# Minibinder mutations against a Cryobacterium NTP pyrophosphohydrolase

Target, NTP pyrophosphohydrolase from Cryobacterium: MTAVTASDLRGRTHITSRALTRLIRVLSAEALTVSADQVTVGLTDAAGRLAVHVRAPIGITSLSATRSWPDPHSDGTVLQRTERARQHIRLETGRLTGTDVAHVIVQVSGATINPEGRRLL

Starting binder: MSEEERREKLKRLKELIKFALSLDDSIEGRAIFVQAVAIVQSMAVDVLGIDVNFPFTVTISDEGVTVISDEELRRTKKGLKKVLKIIEEAE

All structures and outcomes below are computed predictions that have not been checked by experiment.

## 1. Positions 9 and 16

With methionine in place of Lys9 and valine in place of Leu16 in the binder, the complex is predicted to hold about as well as before. Methionine gives up lysine's hydrogen bond to the backbone of target Ser64 and its contact with Ala65, while valine still reaches target Trp69. Those lysine contacts seem dispensable. The starting binder remains the incumbent, the best design so far.

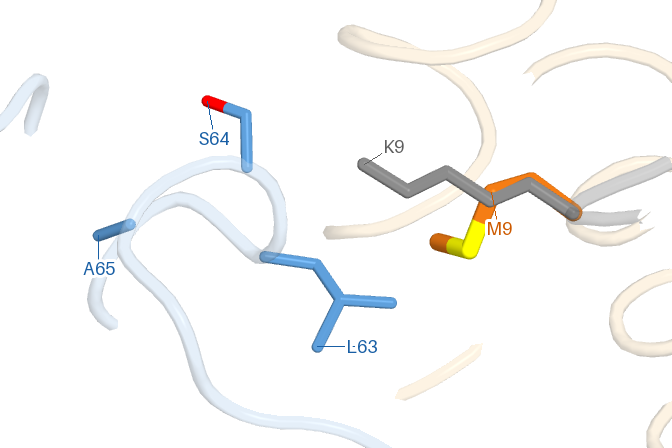
Methionine (orange) in place of binder Lys9 (gray), with target Leu63, Ser64 and Ala65 (blue). The close-ups each come from a single predicted structure, whose polar contacts are dashed; the text counts only contacts that most of the models share.

## 2. Positions 56 and 60

For leucine in place of Phe56 and phenylalanine in place of Ile60, predicted binding goes down. Both binder positions keep their backbone hydrogen bonds, but leucine no longer lies against target Gly110 and Ala111, and phenylalanine trades target Arg86 for Leu79. Packing by the binder's second helix also shifts. Either mutation could be responsible.

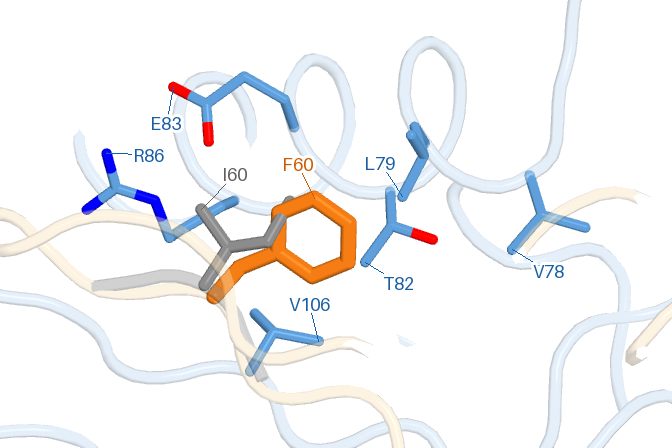
Phenylalanine in place of binder Ile60, with target Leu79, Thr82, Glu83 and Arg86.

## 3. Positions 35 and 57

Giving the incumbent tyrosine in place of Gln35 and serine in place of Thr57 greatly loosens its modelled grip. Tyrosine reaches target Ile60 and Pro70 but forfeits glutamine's hydrogen bond to the Val78 backbone. On the binder's first strand, positions 57 and 59 lose hold of target Gln107. The added ring packing apparently cannot compensate.

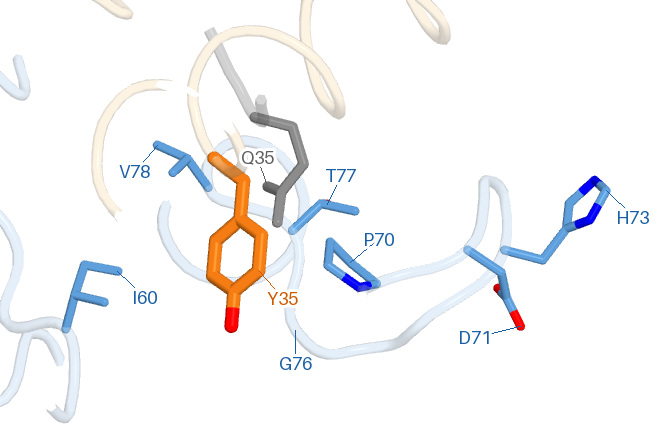
Tyrosine in place of binder Gln35, with target Ile60, Pro70, Thr77 and Val78.

## 4. Positions 12 and 31

With tyrosine in place of Arg12 and leucine in place of Ala31, the mutant is predicted to bind about as tightly, and is not kept. Position 12 exchanges a hydrogen bond to target Thr66's backbone for contact with Trp69. Binder Leu31 meets target Leu79 as binder Val67 leaves it, so gains and losses may cancel.

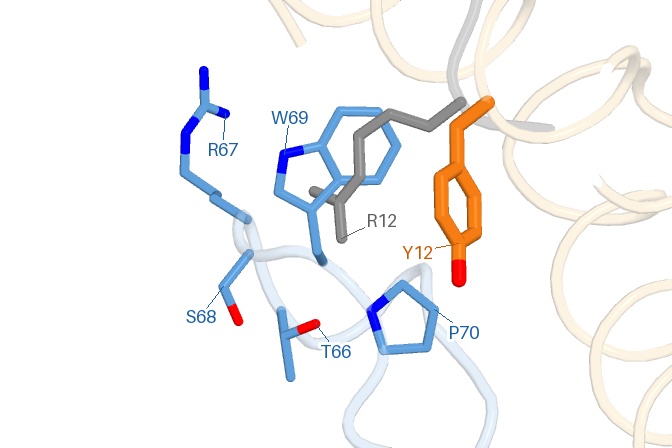
Tyrosine in place of binder Arg12, with target Thr66 and Trp69.

## 5. Positions 34 and 58

If the binder has tyrosine in place of Val34 and phenylalanine in place of Val58, binding is expected to be far poorer. Phenylalanine spreads across target Val78, Leu79, Thr82 and Val108, but tyrosine only grazes Val78. Other binder residues lose contacts with target Leu79, Gln107 and Ile113, suggesting that the rings crowd a space suited to smaller side chains.

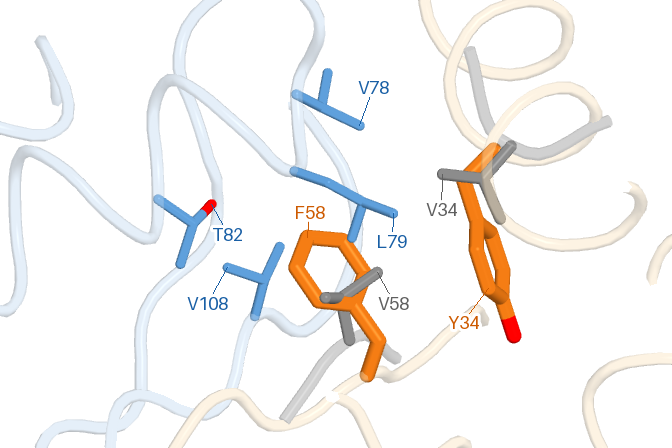
Tyrosine in place of binder Val34 and phenylalanine in place of Val58, with target Val78, Leu79, Thr82 and Val108.

## 6. Positions 35 and 59

Owing to tyrosine in place of Gln35 and leucine in place of Thr59, the modelled complex weakens. Tyrosine again sacrifices the hydrogen bond to target Val78, and leucine touches target Gln107 without threonine's hydrogen bond. Binder Gln41 also loses its bond to target Ala111. Suspicion falls on Tyr35, although it is never tested alone.

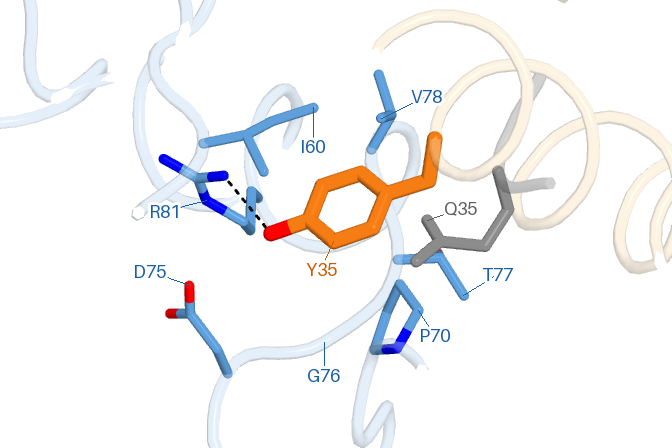
Tyrosine in place of binder Gln35, with target Ile60, Pro70 and Val78.

## 7. Positions 15 and 56

For arginine in place of Glu15 and tryptophan in place of Phe56, predicted binding goes up, and this mutant becomes the incumbent. Tryptophan keeps phenylalanine's contacts with target Gly110 and Ala111, and its larger ring extends to the hydrophobic Val78 and Val108. Binder Arg15 makes no lasting target contact, though an indirect contribution remains possible.

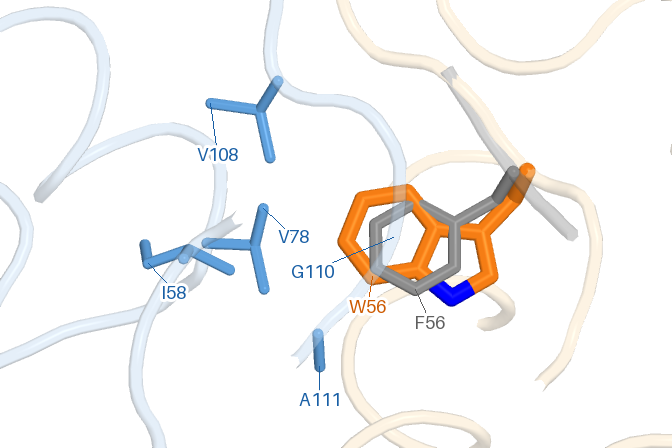
Tryptophan in place of binder Phe56, with target Val78, Val108, Gly110 and Ala111.

## 8. Positions 45 and 46

Giving the incumbent glutamate in place of Val45 and alanine in place of Asp46 improves its predicted grip, and both are carried forward. Where valine made no stable contact, glutamate hydrogen-bonds to target Ser62 and Ser64 and leans on Ile113. Alanine settles against target Leu63. The pair plausibly moves the carboxylate to where serines can satisfy it, leaving a methyl group beside the leucine.

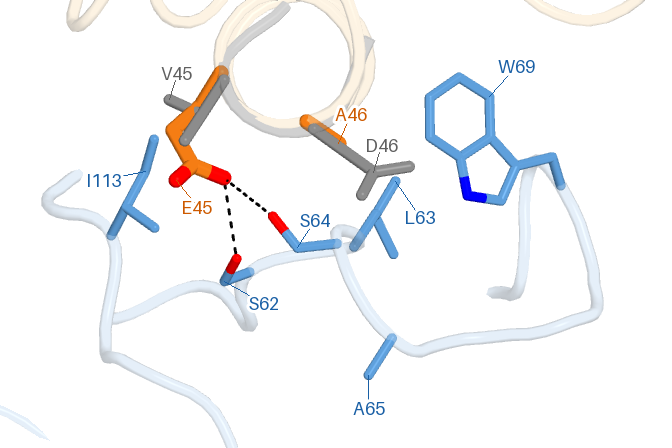
Glutamate in place of binder Val45 and alanine in place of Asp46, with target Ser62, Leu63, Ser64 and Ile113.

## 9. Positions 54 and 56

With threonine in place of Phe54 and asparagine in place of Trp56, the binder is predicted to bind far less tightly. The mutant cannot be placed reliably on the target, so its contacts are unknown. Losing tryptophan's hydrophobic cover is a plausible cause. Binder Phe54 only skimmed target Gly110, but may support its own loop.

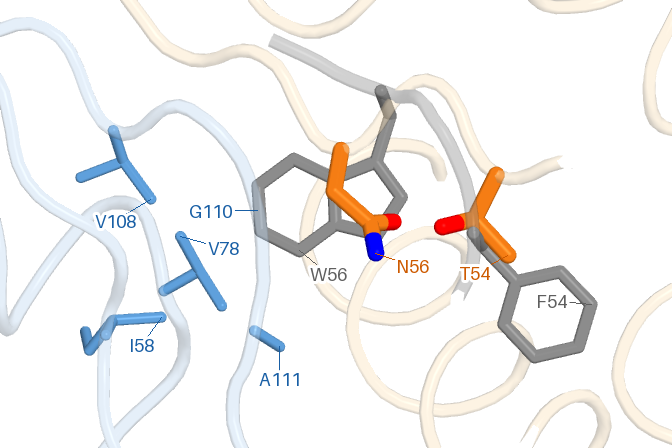
Threonine in place of binder Phe54 and asparagine in place of Trp56, with target Val78, Val108 and Gly110.

## 10. Positions 41 and 46

If the binder has tryptophan in place of Gln41 and isoleucine in place of Ala46, binding is expected to be much poorer. Glutamine touched target Ile60, Ala111 and Ile113 and hydrogen-bonded to the Ala111 backbone; tryptophan retains only Ile113. Isoleucine loses alanine's contact with target Leu63. The added bulk may keep the helix from seating closely.

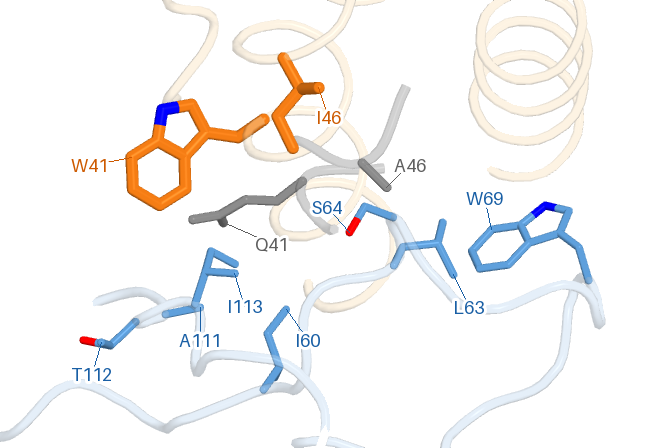
Tryptophan in place of binder Gln41 and isoleucine in place of Ala46, with target Ile60, Leu63, Ala111 and Ile113.

## 11. Positions 45 and 58

Given aspartate in place of Glu45 and alanine in place of Val58, the modelled complex stays about as stable, and the incumbent stands. The shorter acid keeps target Ser62 and Ile113 but misses Ser64. Alanine releases target Leu79 while preserving the backbone bond to Val108, so strand pairing may matter more here than side-chain packing.

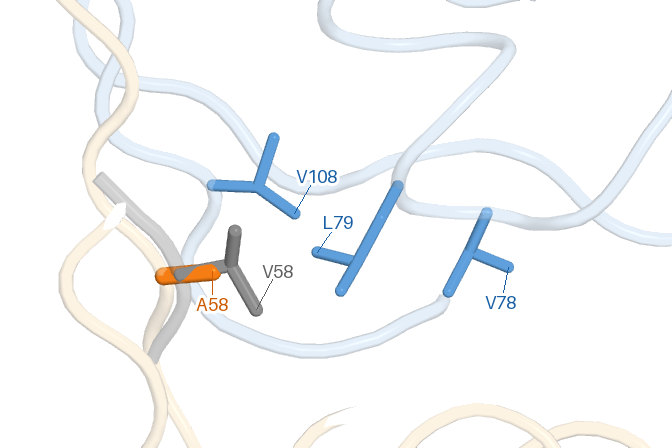
Alanine in place of binder Val58, with target Val78, Leu79 and Val108.

## 12. Positions 9 and 67

For isoleucine in place of Lys9 and phenylalanine in place of Val67, computed binding drops. Position 9 loses target Trp69. Binder Phe67, Ile60 and Val65 now gather on target Leu79, while binder Val58 parts from it. These contacts do not clearly explain the decline.

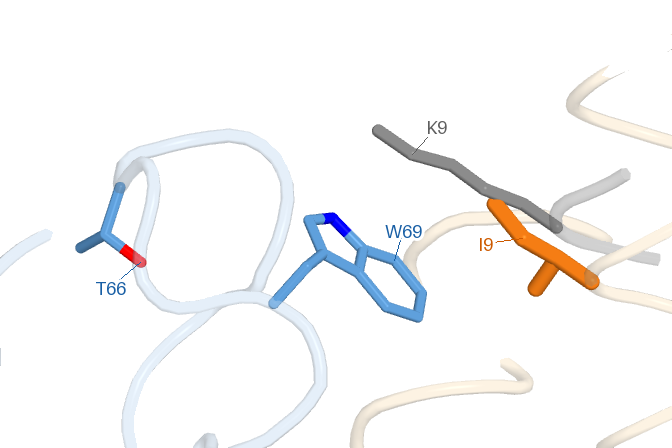
Isoleucine in place of binder Lys9, with target Thr66 and Trp69.

## 13. Positions 41 and 42

Giving the incumbent methionine in place of Gln41 and alanine in place of Ser42 loosens its predicted grip. Packing against target Leu63, Ala111 and Ile113 survives, but contact with target Ile60 goes, as do hydrogen bonds to the Ala111 and Thr61 backbones. Covering backbone polar groups without supplying partners probably carries a cost.

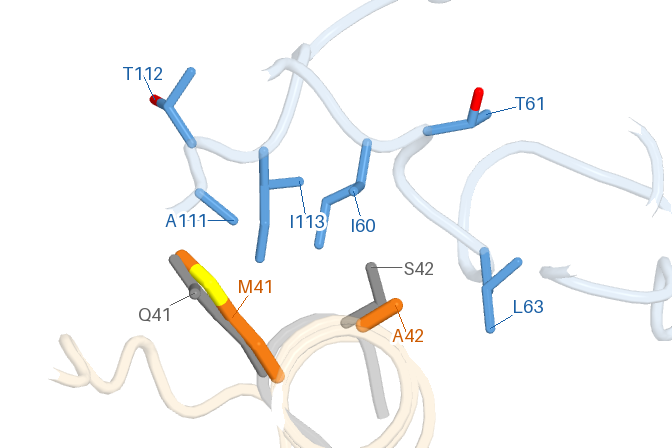
Methionine in place of binder Gln41 and alanine in place of Ser42, with target Thr61, Leu63, Ala111 and Ile113.

## 14. Positions 46 and 54

With tyrosine in place of Ala46 and histidine in place of Phe54, the modelled binder holds far less tightly. Tyrosine merely brushes target Ser62 and Leu63, and binder Glu45 loses its bond to target Ser64. Histidine finds no consistent partner. Position 46 again seems short of room, though losing Phe54 could also matter.

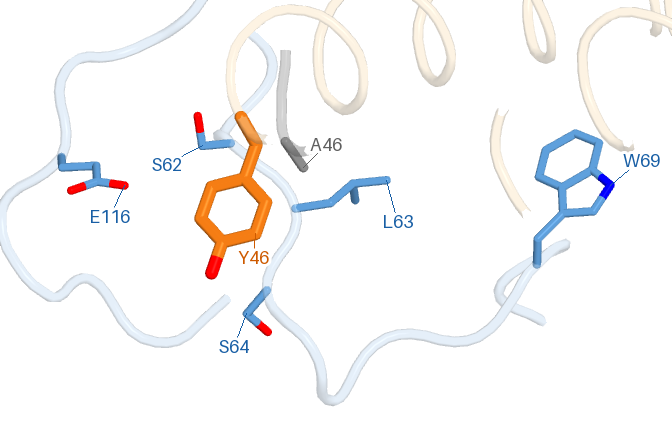
Tyrosine in place of binder Ala46, with target Ser62, Leu63, Ser64 and Trp69.

## 15. Positions 39 and 42

If the binder has aspartate in place of Ile39 and glutamine in place of Ser42, binding is expected to be better, making this mutant the incumbent. Aspartate trades packing against target Pro70 for a hydrogen bond to His73, which binder Gln35 now also engages. Glutamine preserves serine's contacts with target Thr61 and Leu63. The polar network around the histidine may explain the gain.

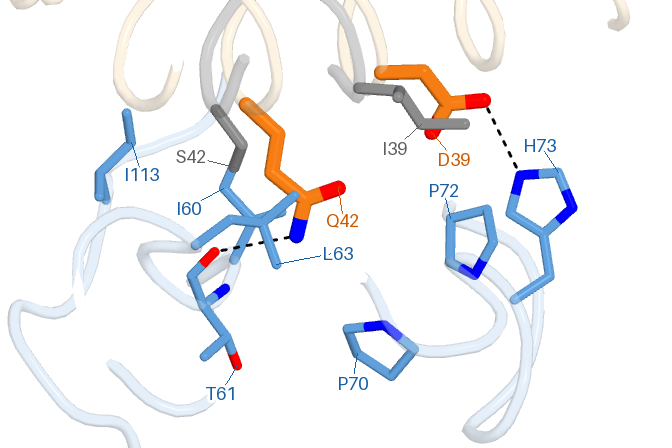
Aspartate in place of binder Ile39 and glutamine in place of Ser42, with target Thr61, Leu63, Pro70 and His73.

## 16. Positions 35 and 65

Given serine in place of Gln35 and methionine in place of Val65, the complex is predicted to hold much as before, and neither is kept. Serine loses target His73 and Thr77, while methionine closes on target Leu79. Unlike tyrosine, serine preserves the hydrogen bond to target Val78's backbone, which may be this position's main job.

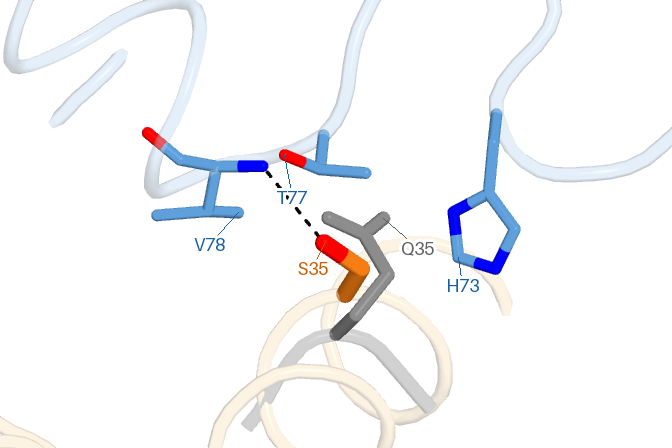
Serine in place of binder Gln35, with target His73, Thr77 and Val78.

## 17. Positions 56 and 59

Giving the incumbent phenylalanine in place of Trp56 and valine in place of Thr59 leaves its computed grip essentially unchanged, so it stays. Phenylalanine retains only target Gly110, and valine replaces the hydrogen bond to target Gln107 with packing. Either tryptophan's extra reach is dispensable by now, or valine offsets its loss.

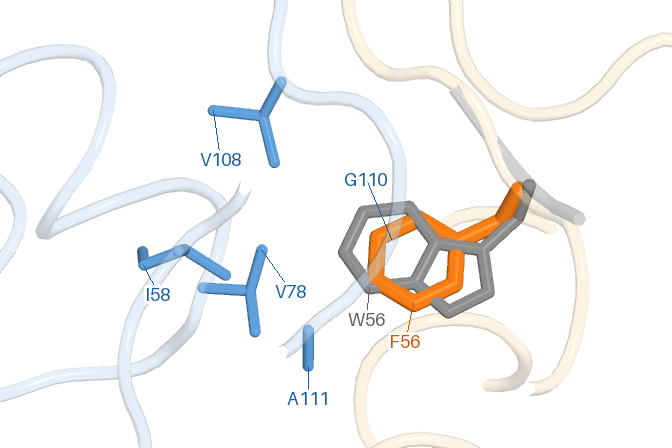
Phenylalanine in place of binder Trp56, with target Val78, Val108, Gly110 and Ala111.

## 18. Positions 39 and 62

With asparagine in place of Asp39 and serine in place of Asp62, the binder is predicted to bind about as tightly, and the incumbent remains. Hydrogen bonds to target His73 and salt bridges to target Arg86 and Arg90 disappear. The contacts leave this tolerance unexplained, and it cautions against crediting His73 alone for mutant 15.

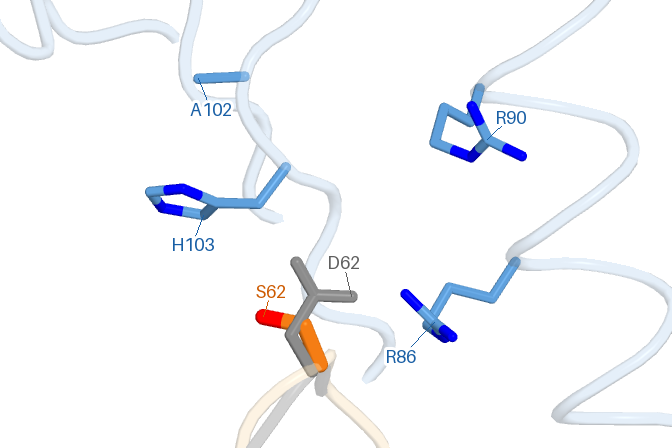
Serine in place of binder Asp62, with target Arg86, Arg90 and His103.

## 19. Positions 39 and 45

For valine in place of Asp39 and proline in place of Glu45, predicted binding falls. Valine cannot hydrogen-bond to target His73, and proline abandons target Ser62, Ser64 and Ile113. Binder Ala46 also loses target Leu63 and Trp69. Since mutant 18 tolerates losing the His73 bonds, helix-distorting proline is the likelier cause.

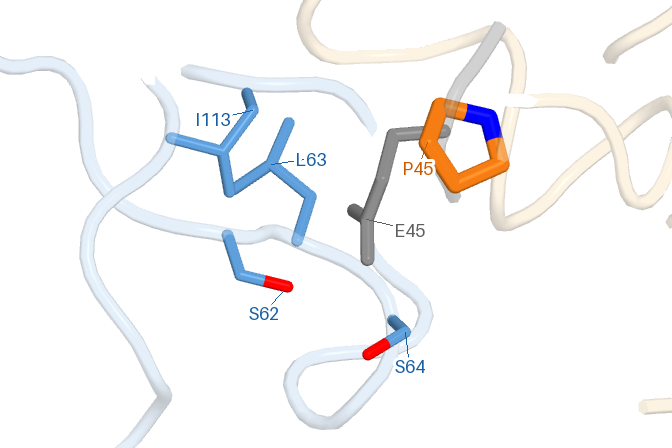
Proline in place of binder Glu45, with target Ser62, Leu63, Ser64 and Ile113.

## The resulting design

Mutant 15 is the overall best, with a confidently modelled interface and far better predicted binding than the start. It carries Arg15, Asp39, Gln42, Glu45, Ala46 and Trp56.

Final binder: MSEEERREKLKRLKRLIKFALSLDDSIEGRAIFVQAVADVQQMAEAVLGIDVNFPWTVTISDEGVTVISDEELRRTKKGLKKVLKIIEEAE

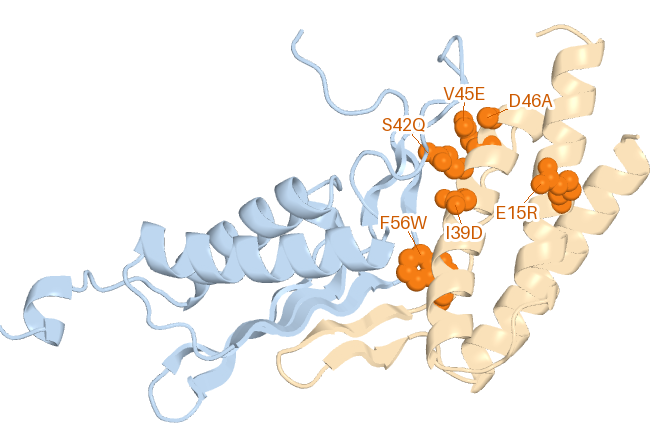
The final complex, with the target pale blue, the binder pale orange and side chains that differ from the start as orange spheres.

## What this target wants

The predictions favor backbone pairing from binder positions 56, 58 and 60 to target Gly110, Val108 and Val106. The preferred binder side chains are tryptophan or phenylalanine at 56, valine or alanine at 58, and probably isoleucine at 60.

On the binder's second helix, they favor hydrogen-bonding side chains facing the target backbone: glutamine or serine at 35 and 42, and glutamine at 41. An acid at 45 suits target Ser62, and alanine at 46 suits target Leu63. The salt bridges from binder Asp62 look optional.

Because mutations come in pairs, individual blame is inferred. The predictions argue against aromatic rings at 34, 35 and 58, bulk at 46, nonpolar residues at 41 and 42, proline at 45, and removing the hydrophobic rings at 54 and 56.